User: The target is a STAS domain-containing protein from a Spirochaetota bacterium.

Target sequence: MSFEVEILNLSFINKDKIDYETIVFYVTYPEKIDIETSRQLWVFLNTLINGGAKKIIIDLKKVSQIDSGGISTLISATKQIRKNNGDLVLARVNESILNILDVVRVGSFIKIFNTDVDAVQYFRYITI

Starting binder: MKTRSEQIEELYRAVRRLARSNEDGAAILAMFARLVRIFERSGSELHLENITKTFKARRRGPDIVSLSFTLDI

All structures and outcomes here are computed predictions, not measurements.

Would F39H, L46I and I64Q be a gain or a loss for predicted binding?

Reply: A loss, so the starting design remains the incumbent. Binder Gln64 trades packing against target Leu8, Leu10 and Arg124 for a hydrogen bond to Asn9's backbone. Binder His39 only grazes target Thr47, though Ile46 reaches it. Lost nonpolar contact may be the cost.

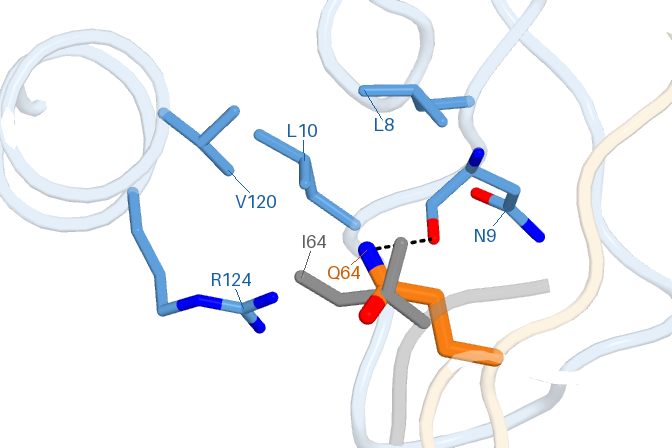
I64Q, old side chain gray and new orange, with target Leu8, Asn9, Leu10 and Arg124 in blue. Here and below, any dashes link polar atoms that lie close in one sampled model; the text follows the consensus of the predictions, so the two can differ.

User: What do S66V and L71V do to the complex's modelled strength?

Reply: They strengthen it, and this mutant becomes the incumbent. Binder Val66 gives up serine's hydrogen bond to target Glu6 but lies against both Glu6 and Leu8. Binder Val71 adds packing with target Phe3. Valine favors strands, which may suit a segment paired with the target's backbone.

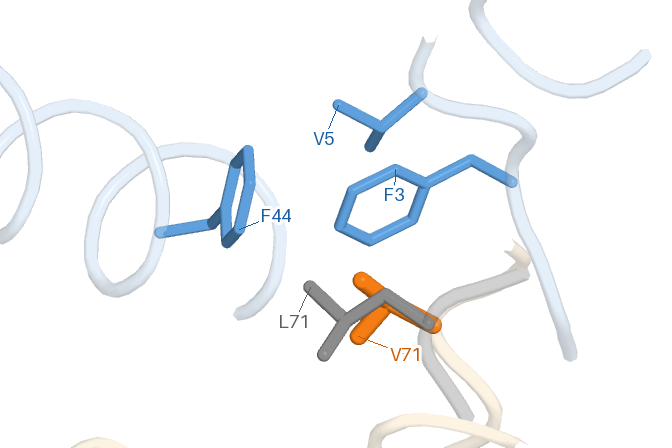
L71V with target Phe3, Val5 and Phe44.

User: What's the binding outcome of R34F, D72E and I73V?

Reply: No meaningful shift is predicted, so the incumbent stays. Binder Phe34 exchanges a salt bridge to target Glu21 for contact with Ile18, Asp19, Tyr20 and Ile23, possibly an even trade. Binder Glu72 stays peripheral, and Val73 adds packing with target Met1.

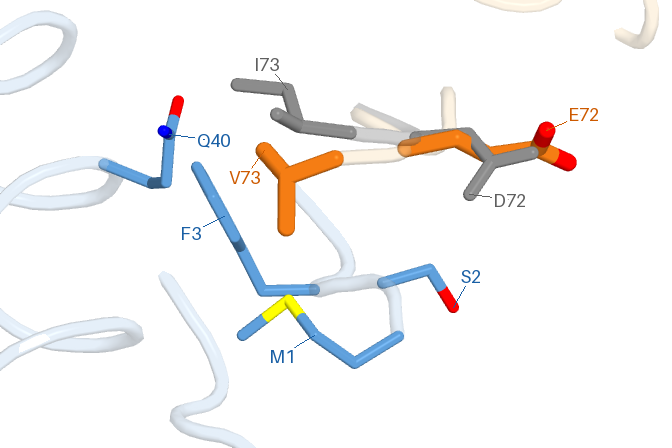
I73V and D72E with target Met1, Ser2 and Gln40.

User: Could I38K and I64V boost affinity?

Reply: No, predicted binding falls sharply. Binder Ile38 nestles among target Phe25, Leu48, Gly51 and Ala53, a nonpolar patch probably unsuited to a charge. The binder shifts, and its Lys38 meets target Val43 instead. Binder Val64 also loses isoleucine's packing.

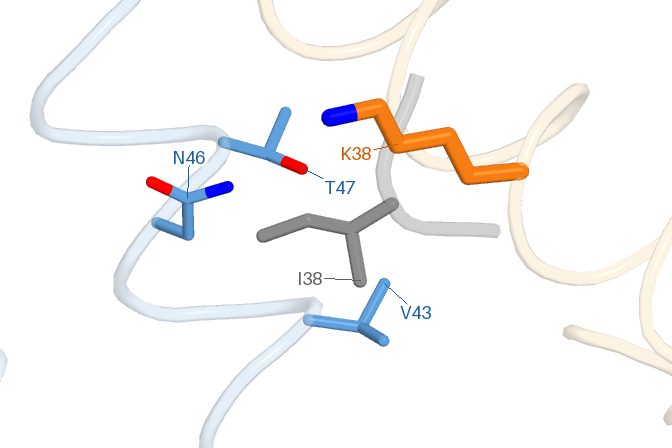
I38K with target Val43, Asn46 and Thr47, the old binder overlaid on the new pose.

User: Would L67I and I73V be a gain or a loss?

Reply: A predicted loss. Both binder positions keep their backbone bonds, to target Ile7 and Met1 respectively, so the contacts don't explain it. I73V has appeared in a neutral mutant, which casts suspicion on L67I.

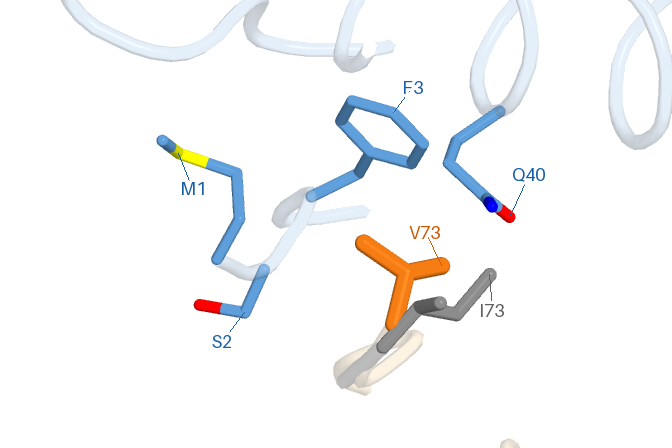
I73V with target Met1, Phe3 and Gln40.

User: What do R60A and D63L do to the complex's strength?

Reply: Nothing notable in the prediction. Salt bridges to target Asp116 and Arg124 disappear, while binder Leu63 bonds to target Ser11 through the backbone and touches Ile13, perhaps compensating.

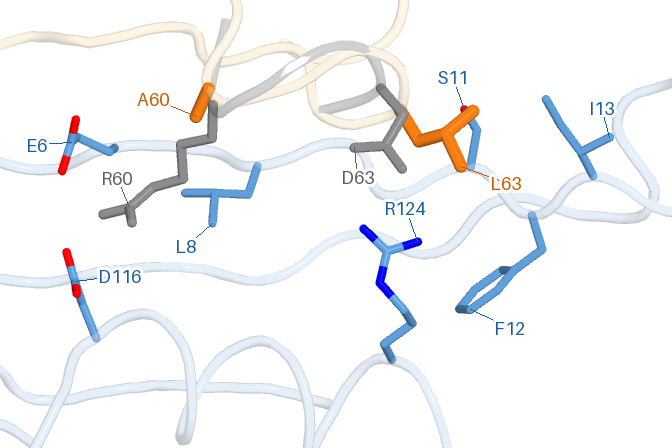
D63L and R60A with target Ser11, Ile13, Asp116 and Arg124.

User: What's the binding outcome of S42F and F69I?

Reply: A predicted reduction. Binder Ile69 retains its backbone pairing but loses the ring's packing against target Val5 and Ile7. Binder position 42 moves from target Thr47 toward Gly51. Either swap could be responsible.

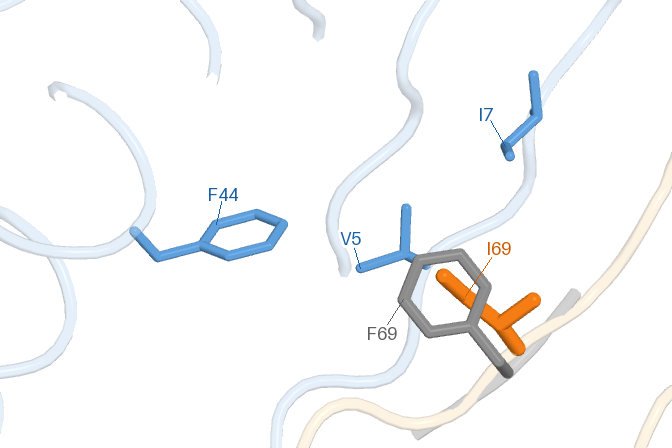
F69I with target Val5, Ile7 and Phe44.

User: Could I38M, D63A and L67F boost binding?

Reply: No, a large drop is expected, and the binder shifts. Its Met38 loses target Phe25, Leu48 and Ala53, suggesting that shape matters there as well as hydrophobicity. Binder Ala63 forfeits the salt bridge to target Arg124, and Phe67 keeps its backbone bond but adds bulk. No swap can be singled out.

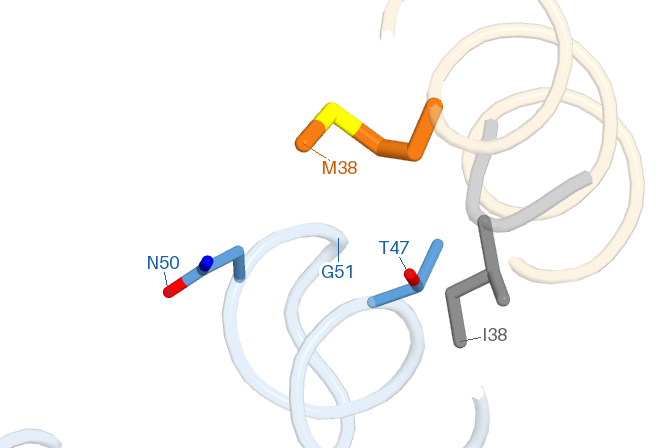
I38M with target Thr47, Asn50 and Gly51, the old binder overlaid on the new pose.

User: Would R41K, L46V and V66A be a gain or a loss?

Reply: Neither, by prediction. Binder Lys41 loses a hydrogen bond to target Gly51, binder Val46 loses target Phe44, and binder Ala66 only brushes target Glu6 and Leu8. These contacts seem dispensable, so Val66's packing may not explain the earlier gain.

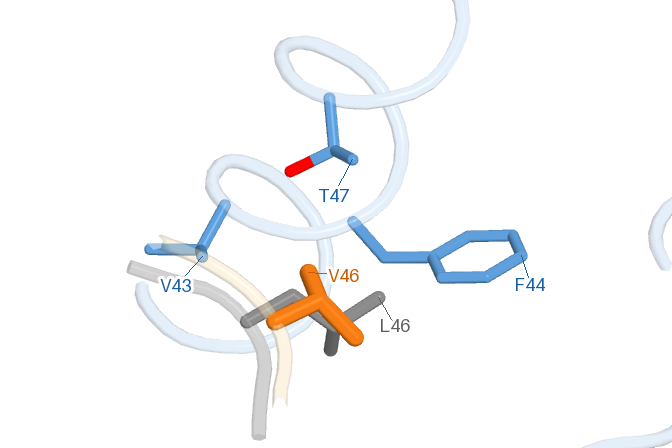
L46V with target Val43, Phe44 and Thr47.

User: What do L46Q, R60F and V66I do to modelled strength?

Reply: Nothing notable. Binder Gln46 lets go of target Val43, Phe44 and Thr47, but binder His47 takes them up, possibly offsetting the loss. Binder Phe60 replaces a salt bridge with packing against target Asp116, Val117 and Val120, while binder Ile66 keeps valine's contacts.

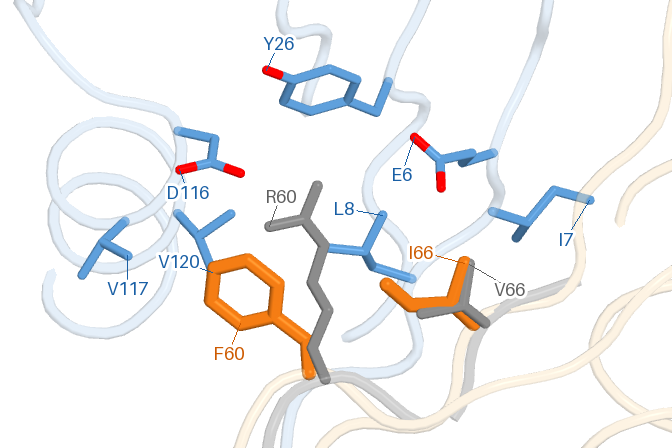
R60F and V66I with target Glu6, Leu8, Asp116, Val117 and Val120.

User: What's the binding outcome of R41H and L67F?

Reply: A large predicted reduction. Binder His41 loses the hydrogen bond to target Gly51, but Lys41 does too in a neutral mutant. That points toward binder Phe67: although it gains contact with target Ile7, its ring may disturb nearby packing.

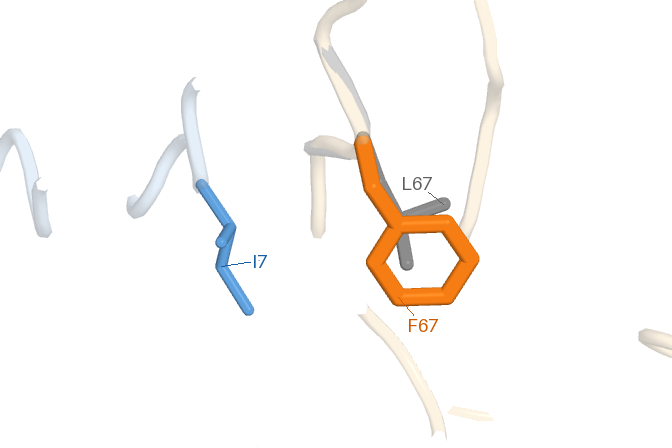
L67F with target Ile7.

User: Could L67G and T70L boost affinity?

Reply: No, computed binding is far weaker, even though binder Leu70 gains contact with target Ser2 and Glu4. Binder Gly67 still pairs with target Ile7, but glycine's flexibility and missing side chain may loosen the strand.

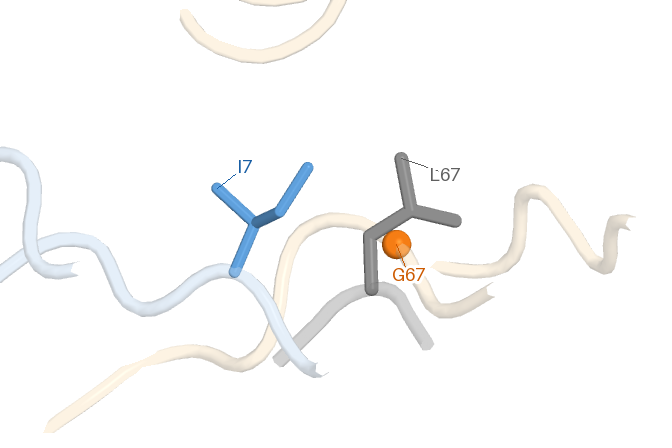
L67G with target Ile7.

User: Would I64Y and L67V be a gain or a loss?

Reply: A heavy predicted loss. Binder Tyr64 keeps target Leu8 and Leu10, exchanging Ile13 and Arg124 for Val120. Binder Val67 keeps its backbone bond. Every mutant replacing Leu67 has suffered, suggesting that leucine's shape matters in a way these contacts don't reveal.

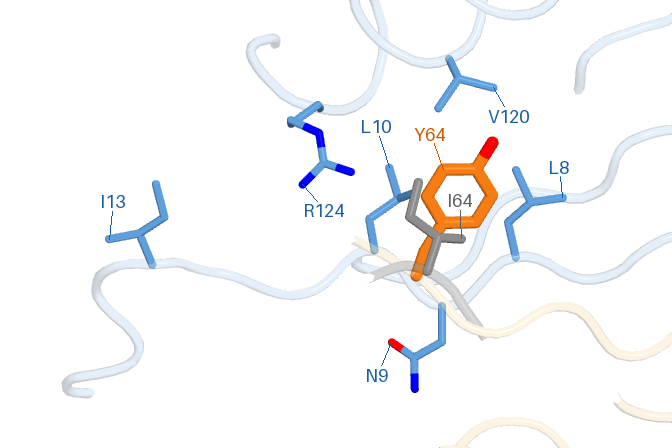
I64Y with target Leu8, Leu10, Ile13, Val120 and Arg124.

User: What do A27R, R34F and V65L do to the complex's strength?

Reply: They are predicted to strengthen it, making this mutant the incumbent. Binder Arg27 forms a salt bridge with target Asp16, which alanine cannot. Binder Phe34 leaves target Glu21 to lie against Ile18, Asp19, Ile23 and Phe25. Binder Leu65 keeps valine's contacts, while nearby Asp63 gains backbone bonds to target Ser11 and Phe12. Since R34F also appears in a neutral mutant, the gain may depend on its partners.

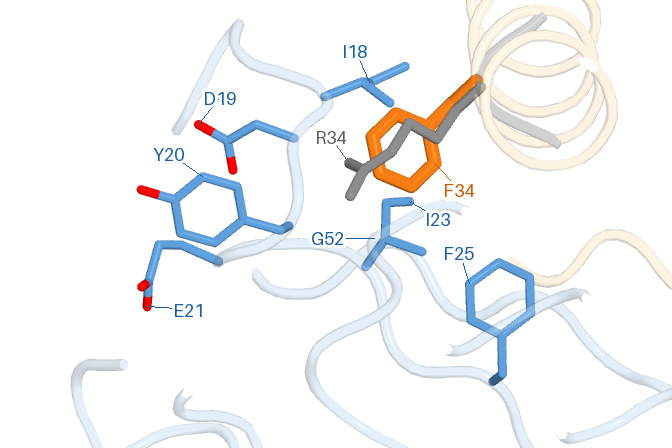
R34F with target Ile18, Asp19, Glu21, Ile23 and Phe25.

User: What's the binding outcome of T70Q, D72E and I73V?

Reply: No meaningful predicted shift. Binder Gln70 and Glu72 only skim the target's first residues, and Val73's added packing with target Met1 and Phe3 brings no evident benefit. This end of the strand may rely mostly on backbone pairing.

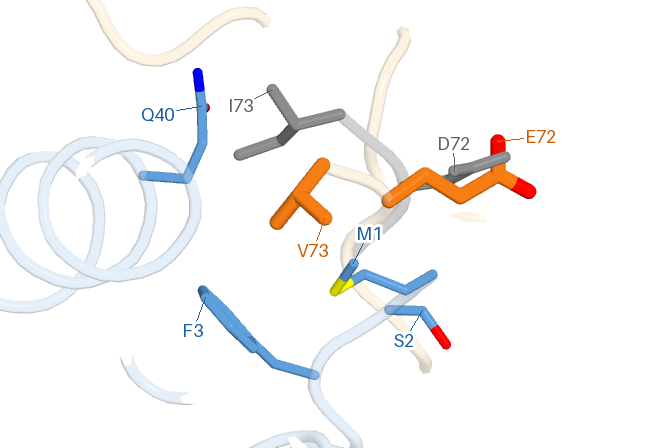
I73V and D72E with target Met1, Ser2, Phe3 and Gln40.

User: Could G43T, L46T and T70Q boost binding?

Reply: No, it is expected to stay level. Binder Thr46 loses target Val43 and Phe44 but hydrogen-bonds through its backbone to target Thr47, perhaps balancing the loss. Binder Thr43 and Gln70 hardly reach the target.

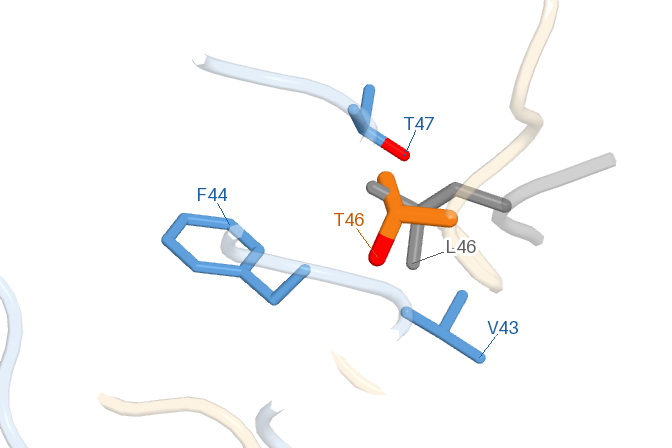
L46T with target Val43, Phe44 and Thr47.

User: Which design comes out best, and what does this target want?

Reply: The best predicted binder carries S66V, L71V, A27R, R34F and V65L, and its interface is modelled with confidence.

Final sequence: MKTRSEQIEELYRAVRRLARSNEDGARILAMFAFLVRIFERSGSELHLENITKTFKARRRGPDILVLSFTVDI

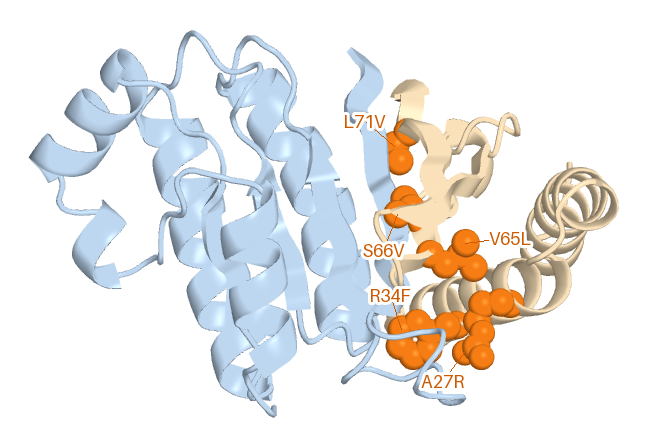
The final complex, target pale blue and binder pale orange, with side chains changed from the start as orange spheres.

The predictions favor a binder strand paired along target Met1 to Asn9 and lined with nonpolar side chains. Binder Ile64 covers target Leu8 and Leu10, while binder Leu67, Phe69 and Val71 meet target Ile7, Val5, Phe3 and Phe44.

On the binder's helix, they favor Ile38 against target Phe25 and Leu48. They also favor, as a set, a positive charge at 27 near target Asp16, an aromatic ring at 34 and leucine at strand position 65.

Binder positions 46, 60, 66, 70, 72 and 73 appear more tolerant. The changes to avoid are replacing Leu67 or Ile38, putting polar residues at 39 and 64, and removing the ring at 69, though each of those lessons comes from mutants with several swaps.